# Designing a nanobody against FliL

The target is FliL, a bacterial flagellar protein, or possibly one domain of it. The site is mostly helical, with charged residues flanking a nonpolar patch.

Target sequence: MVNLARSGRILQTDMVFEGAHAETAESLKVIRPKVQHALILILSAETPESLQTLEGKEALAQRIRKALNALLKEDEKSGVKEVLFTNFIMQ

Starting nanobody: QVQLVESGGGLVRTGGSLRLSCAASGSISSGLVFKWYRQAPGLQREWIATIYVSGKIRYASSVEGRFTGSRENEETVYLYLNNLEPEDTAVYYCEVVDLERGESYWGQGTQVTVSS

In silico complex, binder last:
Amino acid sequence: MVNLARSGRILQTDMVFEGAHAETAESLKVIRPKVQHALILILSAETPESLQTLEGKEALAQRIRKALNALLKEDEKSGVKEVLFTNFIMQ
Amino acid sequence: QVQLVESGGGLVRTGGSLRLSCAASGSISSGLVFKWYRQAPGLQREWIATIYVSGKIRYASSVEGRFTGSRENEETVYLYLNNLEPEDTAVYYCEVVDLERGESYWGQGTQVTVSS
């Protein structure tokens, strides 16, 4: 859950990180605070305009995937394969 | 700072075995992931195995069944090279990823030479 404070809007979203291997989840658990921090920064930098389009949501998913893989020192073939939004509510 | 020391390389005949080791020292955390690679002359570096924090290991298909990794402790891993063939001749490298620090470190490499 992230506040788009610059816009006065609140984003509530749930995500699933699909790993290339089961062990990806283990590694993400080791660095959970860094994952949460990166998500807050990335989501807080988004504008309501970008998040209202399909392309904007897809671009956001790709940015998050790249950021998580950078934290893991992996790529999409060995780390996080896909980021899936399972809930996306902007108020 | 983390230092990596690789060892165990050498000259061995076809069908022989070697044990490579990789030991991390210095300011290390408990979230280390170790990876093994090799690079033959004129070829790109090839990923061989990843040893996760839990000790679970994944292998490249090219070596599965012949090479076995193990984790001695949080700072030391082994790679057992069995049934070696001349095509396994390469410099073998260890990479350690310190997940908590967000850094990775490489060893200097250890030469494995398999003779006919």

Numbering runs sequentially along each chain, and residues belong to the nanobody unless marked as the target's. All structures and outcomes here are computed predictions, untested by experiment.

Initially, the CDR2 loop meets target His21, Glu23 and Glu26, while CDR3 meets target Ser27, Val30, Lys34, Leu72 and Lys73. In CDR1, Lys35 pairs with target Glu74. Each round mutates the best design so far, called the reference, and its mutations carry forward only if it ranks better.

## The CDR2 and CDR3 contacts

What happens with serine in place of Val53 and arginine in place of Lys56? Val53 grazes target Glu26 and Val30, and Lys56 rests against target Glu23. The variant ranks worse. It has no reliable pose, so contacts cannot explain why.

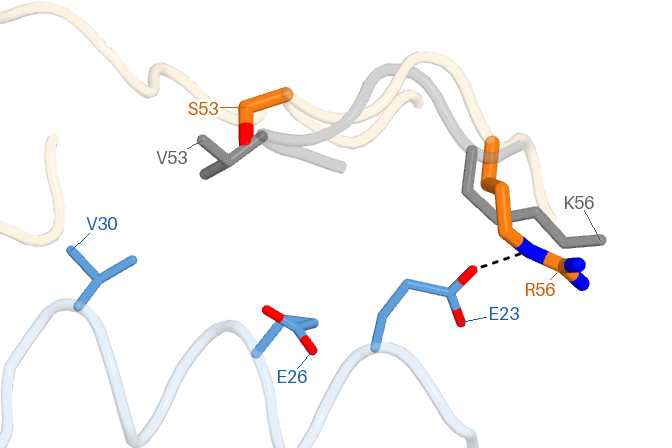
Serine in place of Val53 and arginine in place of Lys56 (old side chains gray, new orange), with target Glu23, Glu26 and Val30 (blue). These views use one predicted model apiece and draw its polar contacts as dashes; the text counts only contacts that most of the models share.

What about tryptophan in place of Glu100 and glutamate in place of Gly102? The originals hydrogen-bond through their backbones to target Lys34 and Lys73, respectively. Computed binding hardly moves. Trp100 covers target Ile31, Pro33 and Lys34, and Glu102 pairs with that lysine, but Arg58 loses its salt bridge to target Glu23, perhaps offsetting the gains.

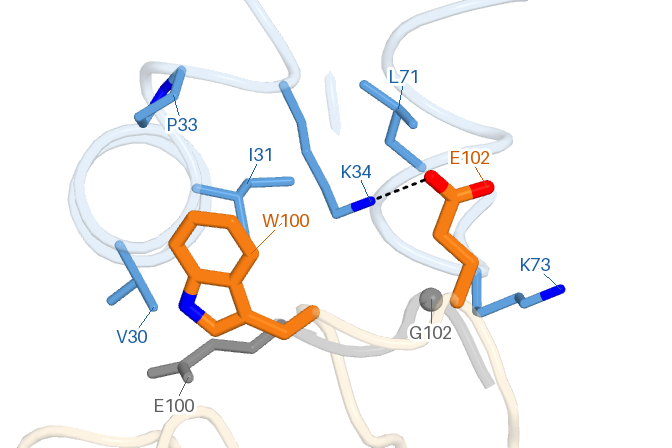
Tryptophan in place of Glu100 and glutamate in place of Gly102, near target Ile31, Pro33 and Lys34.

How do tyrosine in place of Ser54 and tryptophan in place of Gly102 fare? Ser54 hydrogen-bonds to target Glu26, and Gly102 to target Lys73. The pair is computed to be strongly unfavorable. No dependable pose emerges, possibly because the rings need too much room.

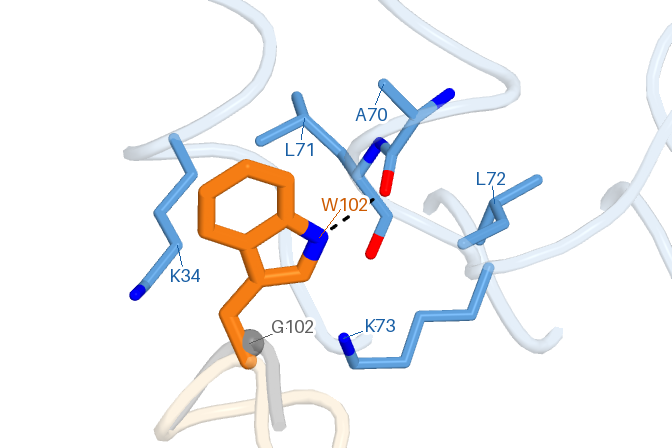
Tryptophan in place of Gly102, beside target Lys34, Leu71 and Lys73.

What follows from glutamate in place of Tyr52 and methionine in place of Val97? Tyr52 lies against target Glu23, and Val97 against target Lys73. Computed binding goes down sharply. The pose is uncertain, but repulsion between Glu52 and target Glu23 is a plausible contributor.

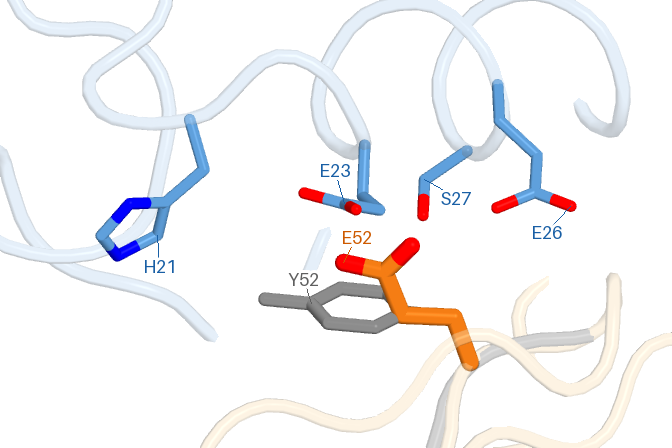
Glutamate in place of Tyr52, overlaid on the reference pose near target Glu23 and Glu26.

And glycine in place of Tyr52, with phenylalanine in place of Leu99? Tyr52 contacts target Glu23, while Leu99 nestles among target Ser27, Val30 and Leu72. This design ranks far worse and cannot be placed reliably. Losing one ring or crowding in the other could be responsible.

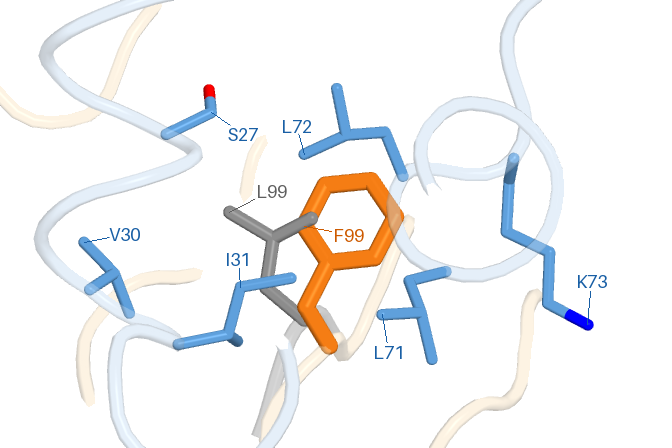
Phenylalanine in place of Leu99, overlaid on the reference pose near target Ser27, Val30 and Leu72.

What comes of leucine in place of both Glu100 and Arg101? Glu100's backbone bonds to target Lys34, which Arg101 only brushes. The ranking is essentially unchanged. Leu100 keeps that bond and reaches target Val30, Leu101 stays peripheral, and Val53 gains a backbone bond to target Glu26. Neither charge appears essential.

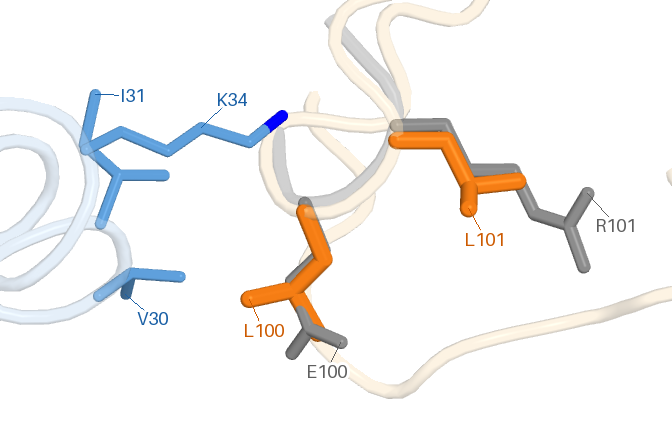
Leucine in place of Glu100 and Arg101, near target Val30 and Lys34.

What about tryptophan in place of both Tyr52 and Glu100? The originals contact target Glu23 and Lys34, respectively. Computed binding goes up, and both mutations enter the reference. Trp52 spans target His21 and Glu23, Trp100 covers target Val30, Ile31 and Pro33, and Val53's backbone bonds to target Glu26. The broad rings probably bury more surface, though neither is tested alone.

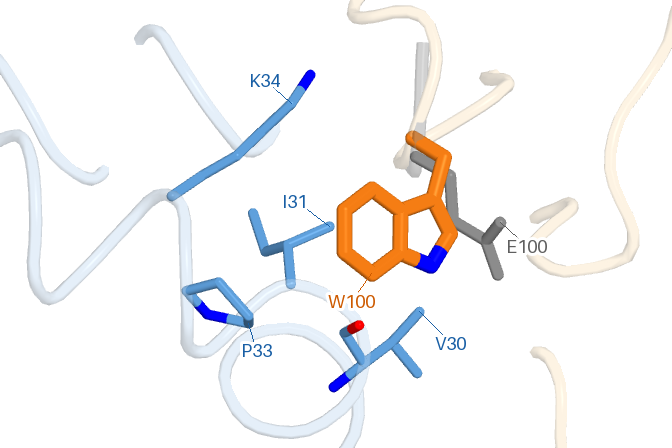
Tryptophan in place of Glu100, with target Val30, Ile31, Pro33 and Lys34.

How do aspartate in place of Ser30 and asparagine in place of Lys56 compare? Ser30 has no lasting target contact, and Lys56 leans on target Glu23. The variant ranks better and becomes the reference. Asn56 adds a hydrogen bond to that glutamate, and Val53 settles against target Val30. Asp30 makes no steady contact, so the CDR2 fit seems the likelier explanation.

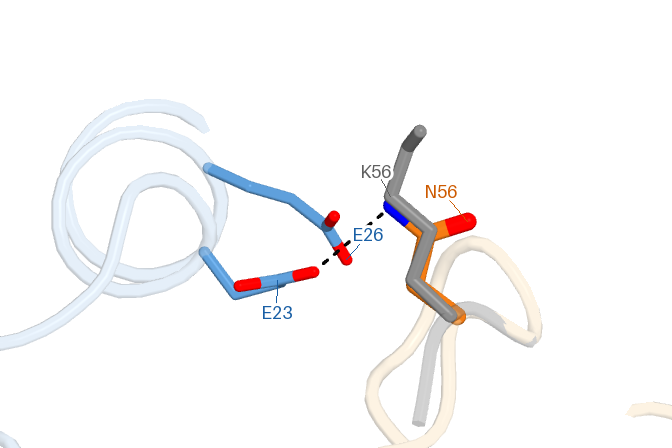
Asparagine in place of Lys56, beside target Glu23 and Glu26.

## The nonpolar patch and its acidic flank

What do lysine in place of Ser54 and histidine in place of Leu99 do? Ser54 bonds to target Glu26, and Leu99 sits against target Val30 and Leu72. Together they are computed to be highly unfavorable, leaving no trustworthy pose. Histidine may be too polar for this patch, or lysine too long to mimic serine.

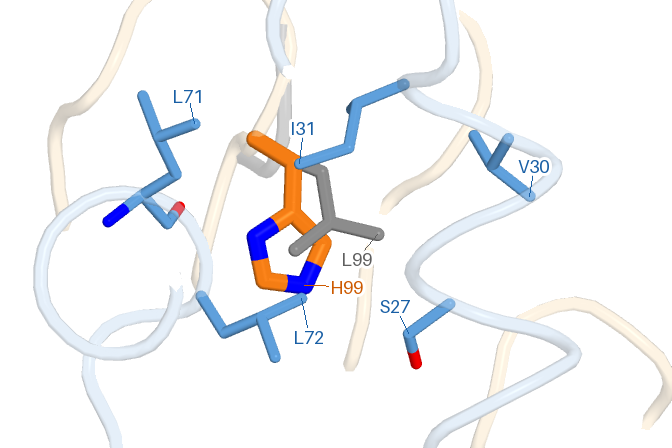
Histidine in place of Leu99, among target Ser27, Val30 and Leu72.

What about valine in place of Leu99 and aspartate in place of Glu103? Leu99 occupies the nonpolar patch, whereas Glu103 just skims target Lys73. Computed binding goes down steeply. The pose is unresolved, but valine may lack leucine's reach.

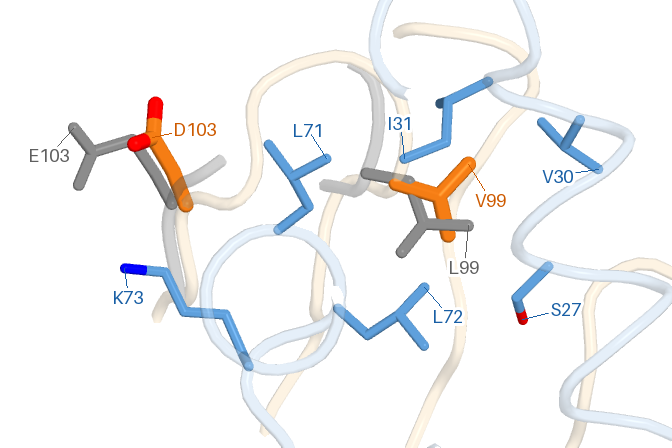
Valine in place of Leu99 and aspartate in place of Glu103, overlaid on the reference pose near target Val30, Leu72 and Lys73.

How does the design respond to tyrosine in place of Arg58 and serine in place of Glu103? Arg58 touches target His21 and forms a salt bridge with target Glu23, while Glu103 grazes target Lys73. It ranks far worse, with no convincing pose. Removing the charge pair is a likely cause.

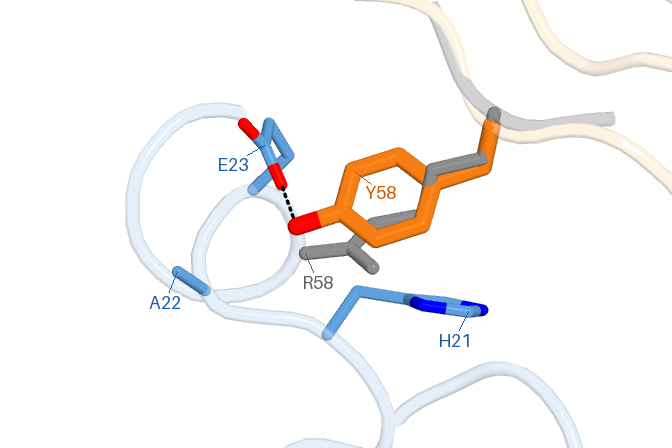
Tyrosine in place of Arg58, near target His21 and Glu23.

What results from proline in place of Gly31 and isoleucine in place of Val53? Gly31 brushes target Val30, and Val53 contacts target Val30 and Glu26. The pair is computed to be unfavorable. Pro31 now presses on target Val30 and Ile53 keeps valine's contacts, but Leu99 loses touch with target Val30. The new contact may displace a more useful one.

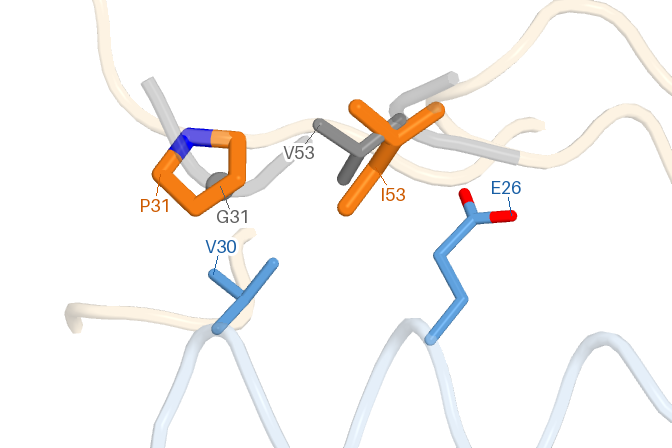
Proline in place of Gly31 and isoleucine in place of Val53, beside target Glu26 and Val30.

And threonine in place of Val33, with histidine in place of Trp52? Val33 scarcely reaches target Ser27, while Trp52 covers target His21 and Glu23. This combination ranks far worse. No clear pose results, though the smaller ring may cover too little.

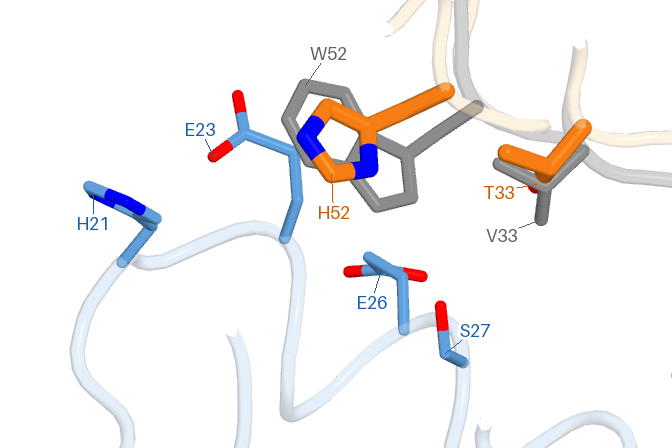
Threonine in place of Val33 and histidine in place of Trp52, near target His21, Glu23 and Ser27.

What happens with isoleucine in place of Asn56 and serine in place of Arg58? Both originals make polar contacts with target Glu23. Computed binding goes down. Ile56 touches that glutamate without a hydrogen bond, the salt bridge disappears, and Val53 and Ser54 lose their bonds to target Glu26. The CDR2 contacts seem to support one another.

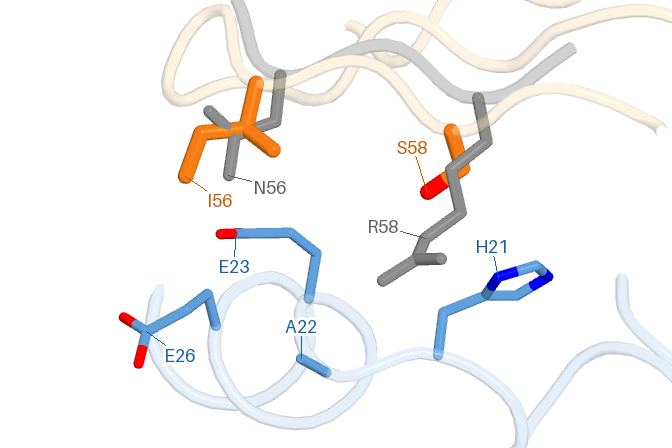
Isoleucine in place of Asn56 and serine in place of Arg58, near target His21, Glu23 and Glu26.

How do isoleucine in place of Val97 and phenylalanine in place of Leu99 fare? Val97 meets target Lys73, and Leu99 the nonpolar patch. The result is computed to be very unfavorable, with no settled pose. Both mutations preserve nonpolar character, suggesting that shape matters too.

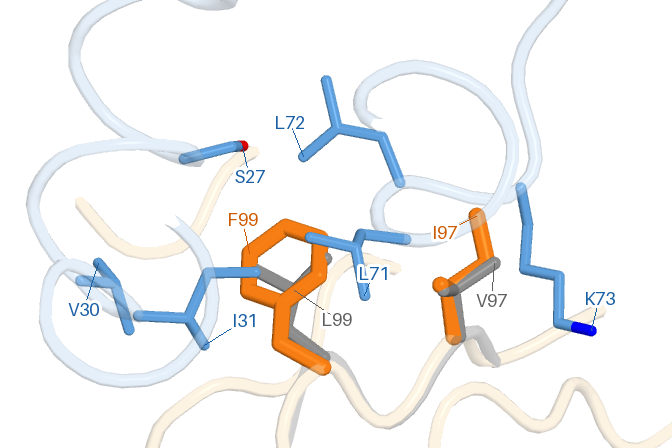
Isoleucine in place of Val97 and phenylalanine in place of Leu99, overlaid on the reference pose near target Val30, Leu72 and Lys73.

What about alanine in place of Val53 and proline in place of Leu99? Both originals lie against target Val30. Computed binding goes down sharply, and the placement is uncertain. Both replacements offer less nonpolar surface, and proline may also distort CDR3.

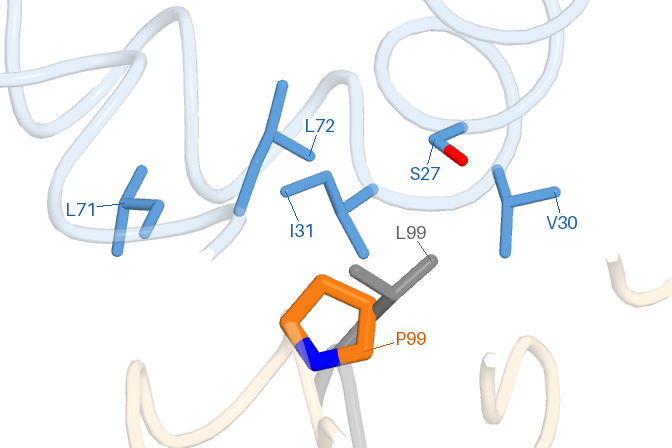
Proline in place of Leu99, among target Ser27, Val30 and Leu72.

## Around the rim of the site

What follows from threonine in place of Ser29 and serine in place of Gly102? Ser29 makes no steady contact, and Gly102's backbone bonds to target Lys73. The pair is computed to be favorable and joins the reference. Ser102 trades that bond for hydrogen bonds to target Lys34 and the backbone of target Leu71, while Leu99 also reaches target Ile31. With Thr29 still unengaged, the small serine hydroxyl is the likelier contributor.

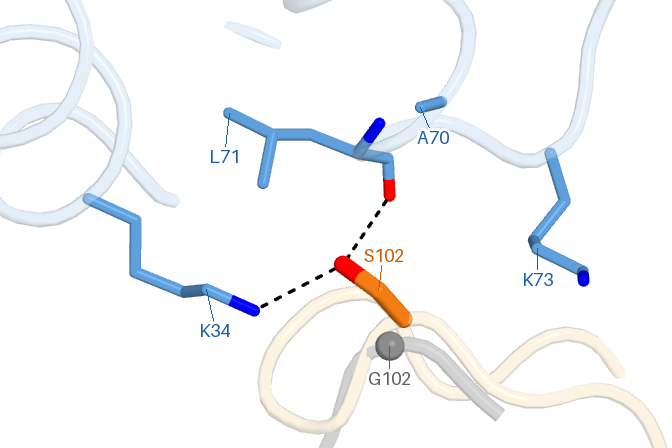
Serine in place of Gly102, beside target Lys34, Leu71 and Lys73.

What do glutamate in place of Asp30 and tyrosine in place of Ser54 do? Asp30 now grazes target Val30, and Ser54 bonds to target Glu26 through backbone and side chain. The variant ranks worse. Glu30 has no lasting contact, and Tyr54 rests on target Glu26 and Val30 without serine's bonds. Val53 also loses its backbone bond, and Leu99 its contact with target Ile31, losses the ring apparently cannot repay.

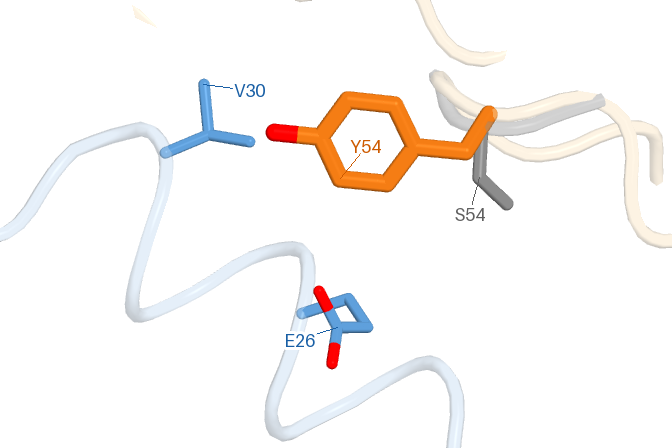
Tyrosine in place of Ser54, with target Glu26 and Val30.

## The whole interface

The best design carries Thr29, Asp30, Trp52, Asn56, Trp100 and Ser102. It ranks far better than the start, with a confidently predicted interface.

Final nanobody: QVQLVESGGGLVRTGGSLRLSCAASGSITDGLVFKWYRQAPGLQREWIATIWVSGNIRYASSVEGRFTGSRENEETVYLYLNNLEPEDTAVYYCEVVDLWRSESYWGQGTQVTVSS

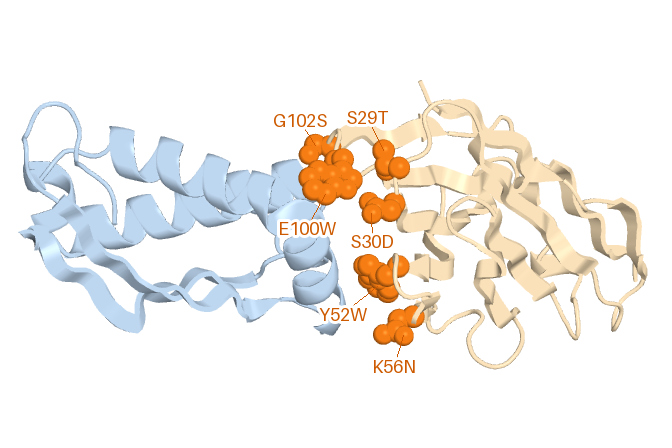
The final complex, with the target pale blue, the nanobody pale orange and side chains that differ from the start as orange spheres.

Against target His21, Glu23 and Glu26, the predictions favor a broad aromatic at nanobody position 52, compact hydrogen-bonding side chains at 54 and 56, and arginine at 58. On the nonpolar patch they favor Val53 and Leu99, with Trp100 extending over target Ile31 and Pro33. A small polar residue at 102 links target Lys34 and Leu71, while Val97 meets target Lys73 and Lys35 pairs with target Glu74.

The predictions argue against shrinking position 52, enlarging 54, removing the charge at 58 or replacing Leu99, where every variant tried ranks far worse. Because mutations always come in pairs here, each single-position preference remains an inference.